Editing a minibinder against bacterial nitrogen regulatory protein P-II

The target is nitrogen regulatory protein P-II: MDKKLTKIDIITSPSKFEDLKEELSKIGIAGMTVSNVLGCGMQKGHKEFYRGRTVDINLLQKIKIEIVVCEVPVETVVETAKKVLHTGNFGDGKIFIYDVANVIRISNGAEGRDALQYNED

The starting binder is: GSERVRLEAEPEQAELFARAVSQIQEVLLERNGDRIVLRARYFDEDGELRELTRTLPLADVPDLRRAVAEFIIDVMRSAVPGVRVVPVDQ

Computed backbone of the complex, before any changes:
Amino acid sequence: MDKKLTKIDIITSPSKFEDLKEELSKIGIAGMTVSNVLGCGMQKGHKEFYRGRTVDINLLQKIKIEIVVCEVPVETVVETAKKVLHTGNFGDGKIFIYDVANVIRISNGAEGRDALQYNED
Amino acid sequence: GSERVRLEAEPEQAELFARAVSQIQEVLLERNGDRIVLRARYFDEDGELRELTRTLPLADVPDLRRAVAEFIIDVMRSAVPGVRVVPVDQ
């Protein structure tokens, strides 16, 4: 099977998690790793003499959702996430998409697509 | 106190600094047991998305904001070679 394995990282507000989880489940996402993280914001600093040359470092509570997909199209995951997360305001989040060379399930040695499924497929 | 840490560049570095800031897409700090993991995603000079990761023992990081600031300076240097940035306390 030459289907592509893709990792999708979604970084967003903790308040959006339950809605996002529900909508991803509807499109066939069965497993995800969820972690609490601190996101680092860089905000322009304001001094009379240093405009454009300074930023302030701020730490913000965020959530990271990690998904590996093969059968579910990446564009379907992305569009679903955008619908749930978009408000137009700061903090809506970002989605990072990576190629995955392989996935190996430790329990049975399954690889690739088969490592992502528990049953037939 | 709970001071903000500020990053600063010299006046002649303003353009490189602004570019370095714009190339950084996300910086995260995660705790993994007795360690912290710093991750940054940034675009390099060729427009390719890159990741830089640094793991530190939590015991060696008395000030998380300072550690994040130092990490971000390294990320800026990776994104825009030649940029010079220093942390300053407020």

All structures here are computed, and every effect on binding is a prediction drawn from them, not a measurement.

What happens to the starting binder with aspartate in place of Arg6, asparagine in place of Glu8 and tyrosine in place of Leu29?

Prediction: The design ranks far worse than its parent, the best design so far, and the edits are dropped. In the parent, Arg6 forms a salt bridge with target Asp56, Glu8 touches target Thr54, and Leu29 pairs its backbone with target Leu38. Asp6 might repel Asp56, but the new binder cannot be placed reliably enough to tell.

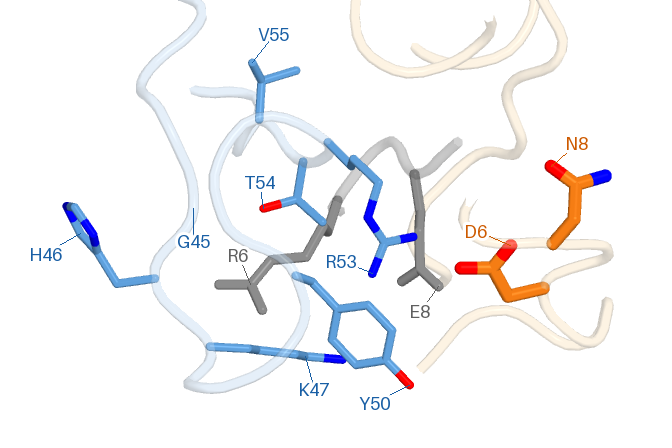
Aspartate in place of Arg6 and asparagine in place of Glu8, overlaid on the parent's pose near target Thr54 and Val55, with old side chains gray, new ones orange and target residues blue. The close-ups each come from a single predicted structure, whose polar contacts are dashed; the text counts only contacts that most of the models share.

What about serine in place of Arg6 and tryptophan in place of Arg41?

Prediction: The modelled interface improves, and this design becomes the parent. Binder Ser6 hydrogen bonds to target Asp56, replacing the salt bridge. Binder Trp41 gives up a salt bridge to target Asp9, keeps the Phe96 contact and Tyr98 hydrogen bond, and reaches Ile11. A broad ring with a hydrogen bond donor plausibly suits this largely nonpolar patch, though neither edit is tested alone.

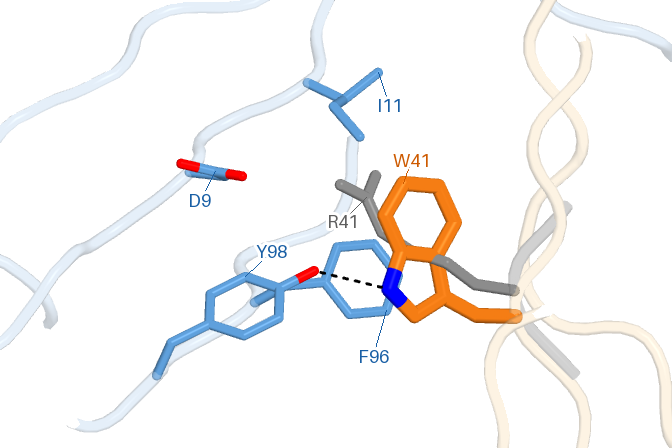
Tryptophan in place of Arg41, beside target Asp9, Ile11, Phe96 and Tyr98.

How does the binder fare with serine in place of Glu8, aspartate in place of Pro11 and methionine in place of Trp41?

Prediction: It ranks worse, so the parent stays. Binder Met41 touches target Phe96 but misses Ile11 and the Tyr98 hydrogen bond. That loss may outweigh the new hydrogen bonds from Ser8 to target Arg53 and Thr54, and from Asp11 to target Gly52.

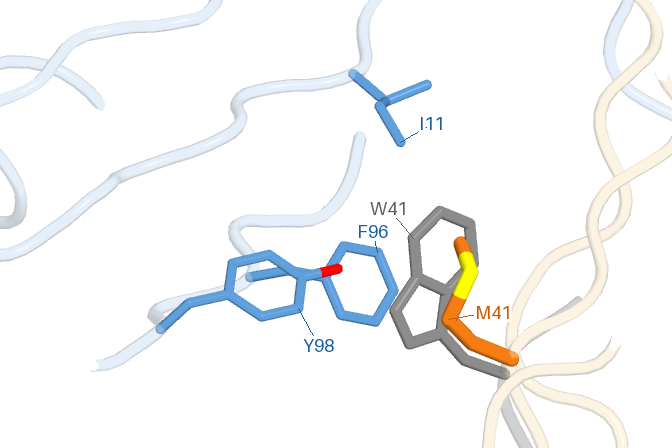
Methionine in place of Trp41, with target Ile11, Phe96 and Tyr98.

What follows from glutamate in place of Ala18, glutamate in place of Arg65 and valine in place of Ile73?

Prediction: These edits are predicted to strengthen binding, and all pass into the new parent. In the binder's first helix, Ala18 has no lasting contact, whereas Glu18 lies against target Arg53 and forms a salt bridge. In the second helix, Glu65 touches target Leu59 as arginine does, and Val73 stays out of contact. The new charge pair is a possible explanation, but its share cannot be separated.

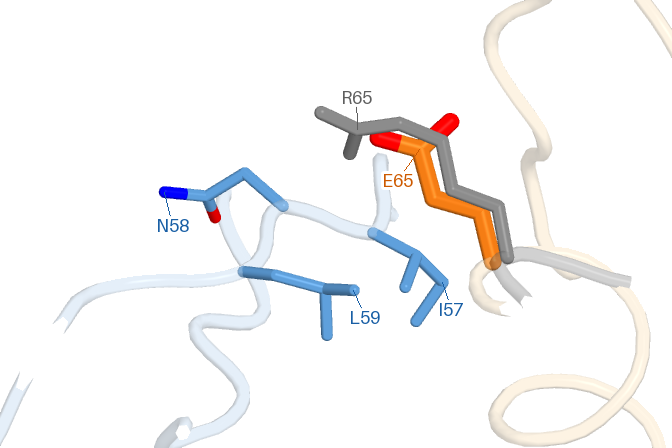
Glutamate in place of Arg65, near target Ile57, Asn58 and Leu59.

What if arginine returns in place of both Ser6 and Trp41?

Prediction: The predicted effect is negative, and the parent is kept. The binder regains its salt bridges to target Asp56 and Asp9, but position 41 loses target Ile11 and binder Glu26 loses its pairing with target Lys62. Serine and tryptophan are thus favored as a pair in this background too.

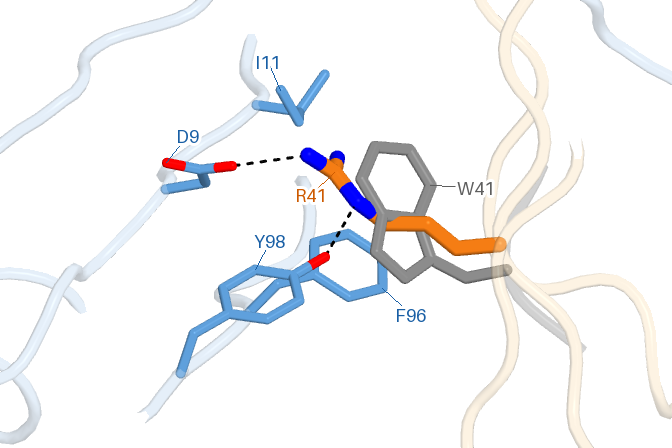
Arginine in place of Trp41, among target Asp9, Ile11, Phe96 and Tyr98.

What is the effect of methionine in place of Glu26 and threonine in place of Glu65?

Prediction: The ranking is essentially unchanged, and neither edit is kept. On the binder's second strand, Met26 gives up the salt bridge to target Lys62 but adds Lys94 to its contacts with Ile11 and Phe96, perhaps an even trade. Binder Thr65 touches target Ile57 instead of Leu59. Trp41 also loses target Ile11, so that contact alone seems not to decide the ranking.

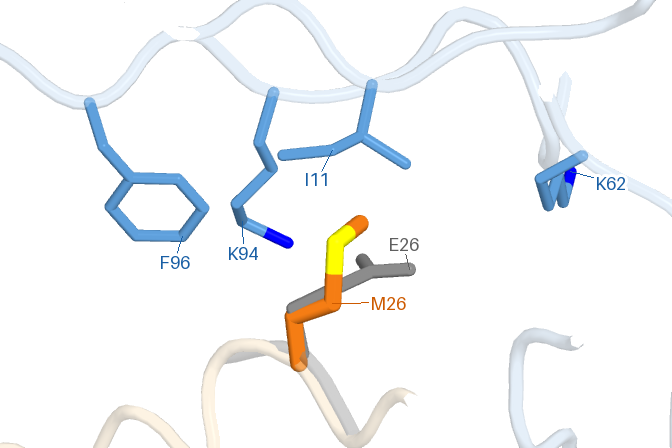
Methionine in place of Glu26, with target Ile11, Lys62, Lys94 and Phe96.

How do arginine in place of Ser6 and proline in place of Trp41 compare with the parent?

Prediction: The modelled interface deteriorates sharply, and both are discarded. Binder Arg6 pairs with target Asp56 again, while Pro41 retains only the contact with target Phe96. Proline has neither tryptophan's reach nor a backbone NH, so it may also unsettle the binder's third strand.

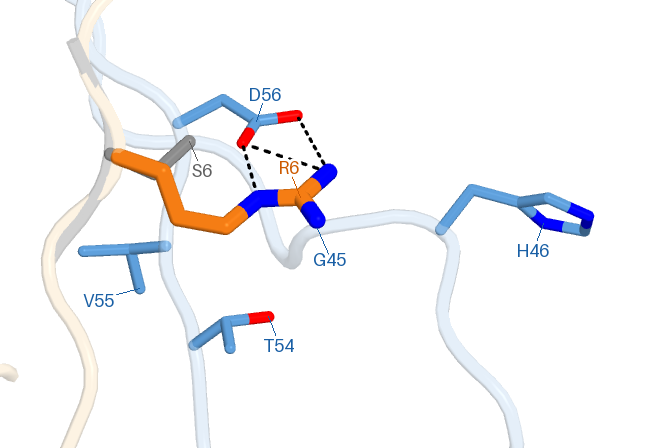
Arginine in place of Ser6, near target His46, Thr54 and Asp56.

What comes of phenylalanine in place of Leu7 and isoleucine in place of Val27?

Prediction: The pair is predicted to weaken binding greatly, so the parent stands. The side chain of binder Leu7 rests on target Val55 and Ile57; that of Phe7 keeps only Ile57, and a backbone hydrogen bond to Thr54 disappears. Binder Ile27 meets target Cys40 just as valine does. The contacts suggest a poorly fitting ring at position 7, although added bulk at 27 could contribute.

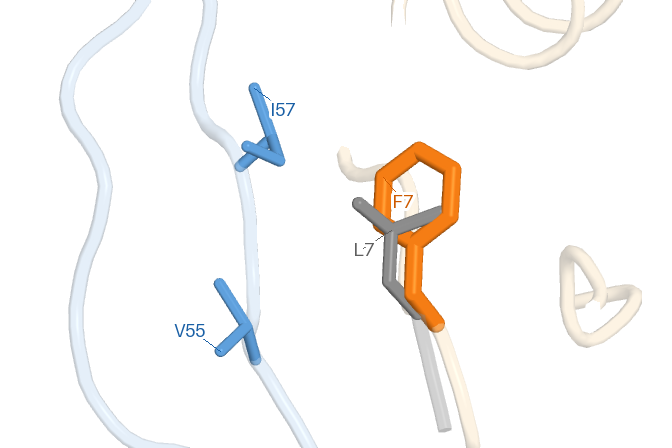
Phenylalanine in place of Leu7, beside target Val55 and Ile57.

What about glutamine in place of Glu18, isoleucine in place of Leu28 and leucine in place of Glu30?

Prediction: The predicted effect is about neutral, and the parent remains. The salt bridges to target Arg53 and Lys64 vanish. In exchange, binder Gln18 hydrogen bonds to the backbone of target Gly52 and Ile28 reaches target Lys64, while Leu30 maintains contact with target Val37. These charge pairs appear replaceable when other contacts form.

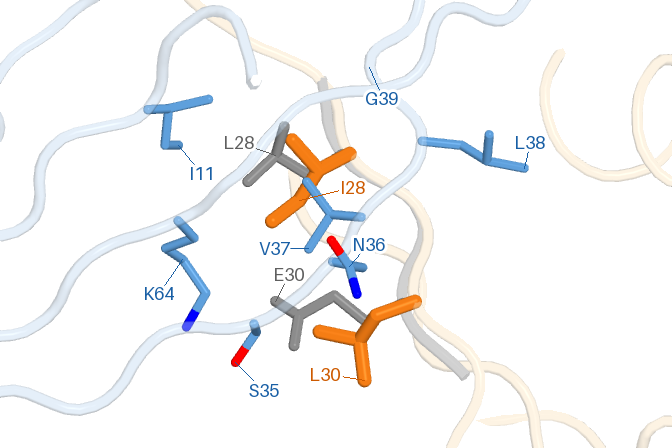
Isoleucine in place of Leu28 and leucine in place of Glu30, near target Ile11, Val37 and Lys64.

Where does a design rank with tyrosine in place of Leu28, asparagine in place of Glu30 and phenylalanine in place of Glu51?

Prediction: It ranks far worse and is set aside. Binder Tyr28 hydrogen bonds to target Lys64, but Asn30 cannot keep the salt bridge to that lysine. On the binder's fourth strand, Phe51 loses the hydrogen bond to target Tyr98 and finds no steady partner. Salt bridges to target Lys47 and Lys62 also go, and the combined polar losses may explain the drop.

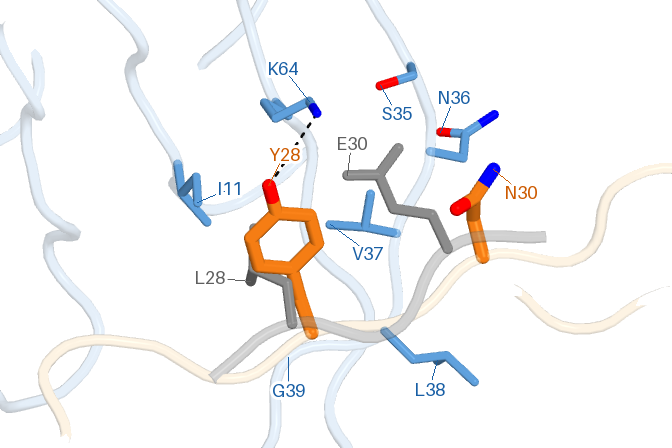
Tyrosine in place of Leu28 and asparagine in place of Glu30, with target Ile11, Val37 and Lys64.

What happens with valine in place of Ile24 and tryptophan in place of Arg39?

Prediction: The modelled interface deteriorates, so neither is adopted. Val24, in a binder loop, still touches target Met42. Binder Trp39 lies against target Lys64, removing a close approach of positive charges. That looks favorable, and the contacts do not explain the result.

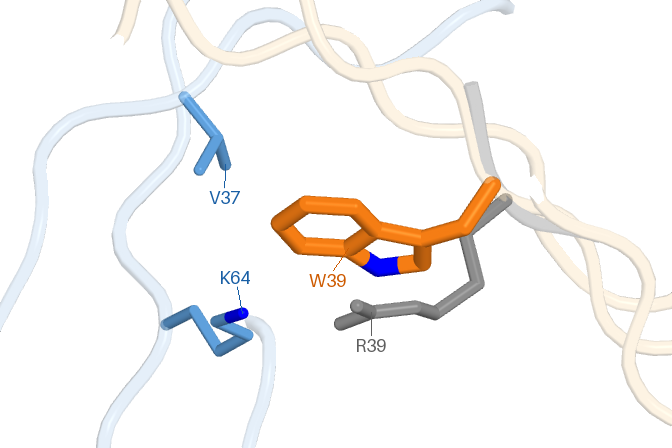
Tryptophan in place of Arg39, beside target Val37 and Lys64.

What if the binder has lysine in place of Ser6, arginine in place of Phe17 and leucine in place of Trp41?

Prediction: The predicted effect is strongly negative, leaving the parent in place. Binder Phe17 lies across target Arg53, Thr54 and Val55; Arg17 hydrogen bonds to the nearby target backbone but leaves Thr54. Lys6 pairs with target Asp56, while Leu41 loses target Ile11 and Tyr98. The new polar contacts may be poor compensation for the missing aromatic rings.

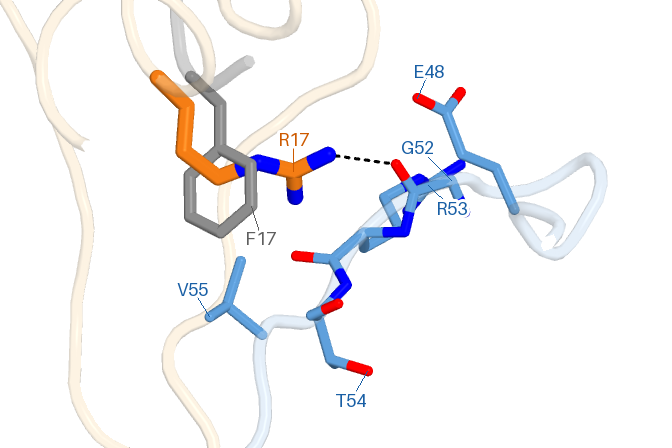
Arginine in place of Phe17, along target Gly52, Arg53, Thr54 and Val55.

How does it fare with isoleucine in place of Leu7, phenylalanine in place of Trp41 and arginine in place of Glu65?

Prediction: These edits are predicted to weaken binding and are dropped. Binder Ile7 keeps its backbone hydrogen bonds but no longer nestles against target Val55. Phe41 touches only target Phe96, having no donor for Tyr98, and Arg65 still meets target Leu59. Even similar side chains may lack the shape these sites favor.

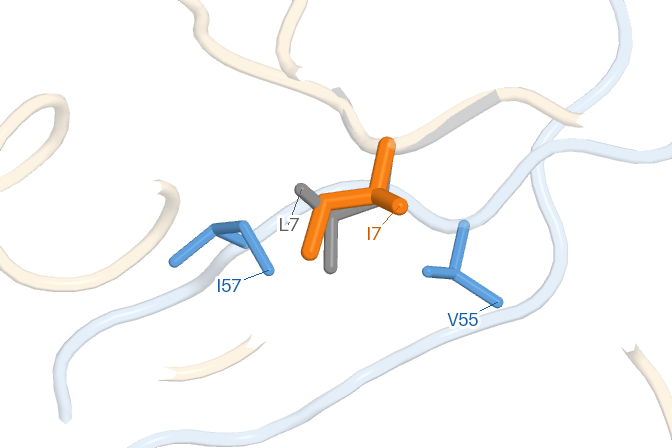
Isoleucine in place of Leu7, with target Val55 and Ile57.

What results from arginine in place of Ser6, phenylalanine in place of Leu7 and leucine in place of Val27?

Prediction: The design ranks far worse, and the parent carries on. Binder Phe7 again loses side-chain contact with target Val55 and the hydrogen bond to Thr54. Arg6 pairs with target Asp56, and Leu27 preserves the contacts with target Cys40. Both designs containing Phe7 also enlarge position 27, so crowding at either site could be responsible.

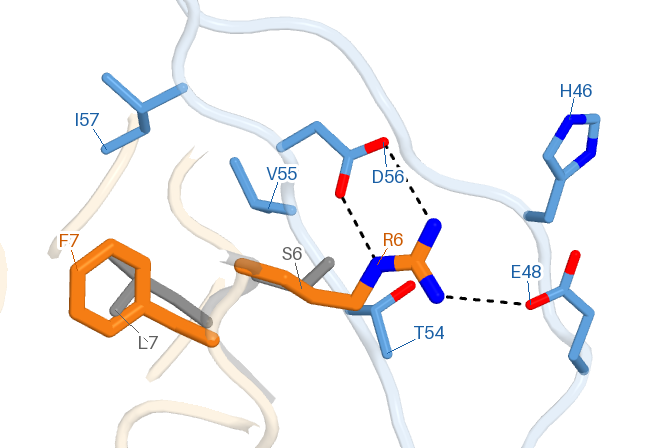
Phenylalanine in place of Leu7 and arginine in place of Ser6, along target Thr54, Val55, Asp56 and Ile57.

What do valine in place of Ala14 and lysine in place of Glu51 do?

Prediction: Their predicted effect is negative, and they are not kept. Binder Lys51 only grazes target Tyr98, losing glutamate's hydrogen bond. Val14 touches target Gly52 as well as Arg53, but its helix neighbors Phe17 and Glu18 lose their packing against target Thr54 and Arg53, respectively. The larger side chain may be nudging this stretch of target away.

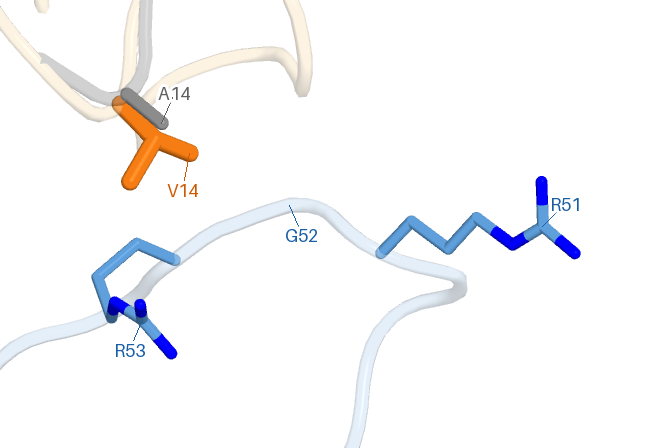
Valine in place of Ala14, near target Arg51, Gly52 and Arg53.

And glycine in place of Ala14, with arginine in place of Trp41?

Prediction: This design ranks worse than the parent, which stays. Binder Gly14 hardly reaches target Arg53, and glycine may also loosen the helix. Arg41 trades contact with target Ile11 for a salt bridge to Asp9, while binder Glu26 again loses target Lys62. Either edit could account for the decline.

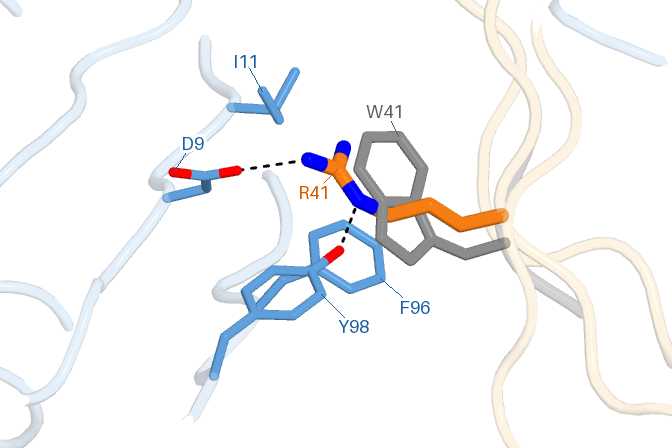
Arginine in place of Trp41, beside target Asp9, Ile11, Phe96 and Tyr98.

What follows from aspartate in place of Pro11, glutamine in place of Glu30 and tryptophan in place of Ile72?

Prediction: The modelled interface deteriorates greatly, and the edits are discarded. Binder Ile72 sits against target Cys40 and Met42, whereas Trp72 extends to target Val55 and Ile57. The binder shifts, and its first strand loses hydrogen bonds to target Thr54, Asp56 and Ile57, as though the ring acts as a wedge. Asp11 also leaves target Arg51 and Gly52, and Gln30 loses the salt bridge to target Lys64.

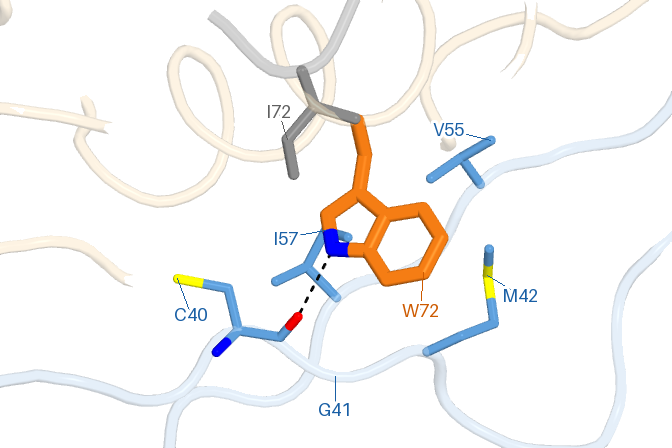
Tryptophan in place of Ile72, among target Cys40, Met42, Val55 and Ile57.

What is the effect of histidine in place of both Glu10 and Pro11?

Prediction: The design ranks about level with the parent, which is retained. Binder position 10 only brushes the target with either side chain. His11 exchanges proline's contact with target Arg51 and Gly52 for a glancing touch on Gly52, suggesting that this edge of the interface tolerates some change.

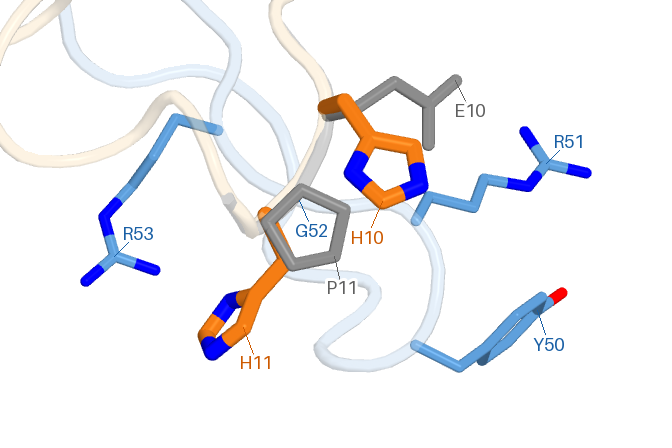
Histidine in place of both Glu10 and Pro11, near target Tyr50, Arg51, Gly52 and Arg53.

What happens with methionine in place of Leu7 and arginine in place of Glu65?

Prediction: Together they are predicted to weaken binding, and neither is kept. The strand pairing slips: binder Met7 pairs with target Arg53 instead of Val55, and binder Glu3 replaces Val5 opposite target Ile57. Arg65 still touches target Leu59. Leucine's fit against Val55 and Ile57 may help hold the strands in register.

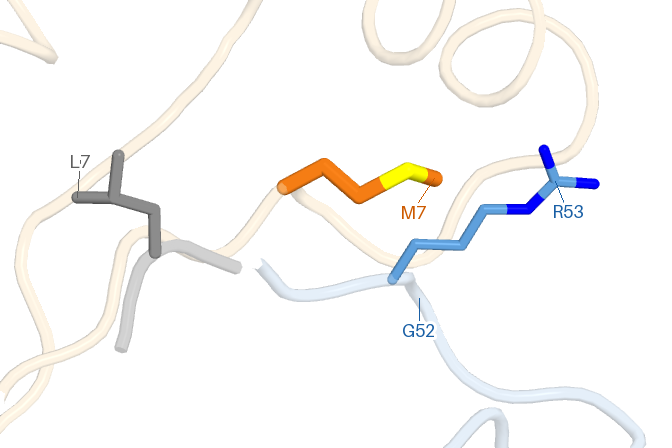
Methionine in place of Leu7, with the parent overlaid on the new pose beside target Gly52 and Arg53.

The best design overall ranks far better than the start and has a confidently predicted interface. It carries serine in place of Arg6, glutamate in place of Ala18, tryptophan in place of Arg41, glutamate in place of Arg65 and valine in place of Ile73.

Its sequence is: GSERVSLEAEPEQAELFERAVSQIQEVLLERNGDRIVLRAWYFDEDGELRELTRTLPLADVPDLERAVAEFIVDVMRSAVPGVRVVPVDQ

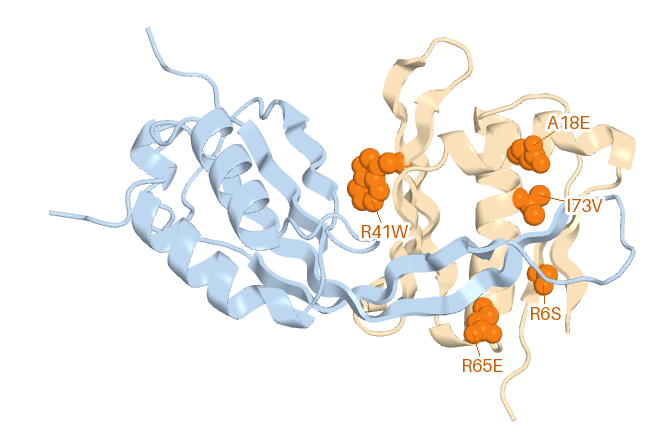
The whole final complex, with the target pale blue, the binder pale orange and the side chains that differ from the start as orange spheres.

What does this target want from a binder?

The predictions favor backbone pairing along two stretches: binder Val5, Leu7 and Ala9 with target Ile57, Val55 and Arg53, and binder Val27 and Leu29 with target Cys40 and Leu38. Around these they favor closely fitted nonpolar side chains: leucine at 7 against target Val55 and Ile57, alanine at 14 and phenylalanine at 17 by target Arg53, valine at 27, and isoleucine at 72 against target Cys40 and Met42. Tryptophan at 41, spanning target Ile11, Phe96 and Tyr98, is favored together with a small polar serine at 6.

Binder glutamates at 18, 26 and 30 complement target Arg53, Lys62 and Lys64, though each can be exchanged in a design that gains other contacts. Both designs that replace Glu51, a hydrogen bond partner of target Tyr98, rank worse.

The predictions argue against reshaping Leu7, replacing Trp41, adding bulk at 27 or 72, or trading aromatic packing for salt bridges. Because every design combines edits, each preference for a single position remains an inference.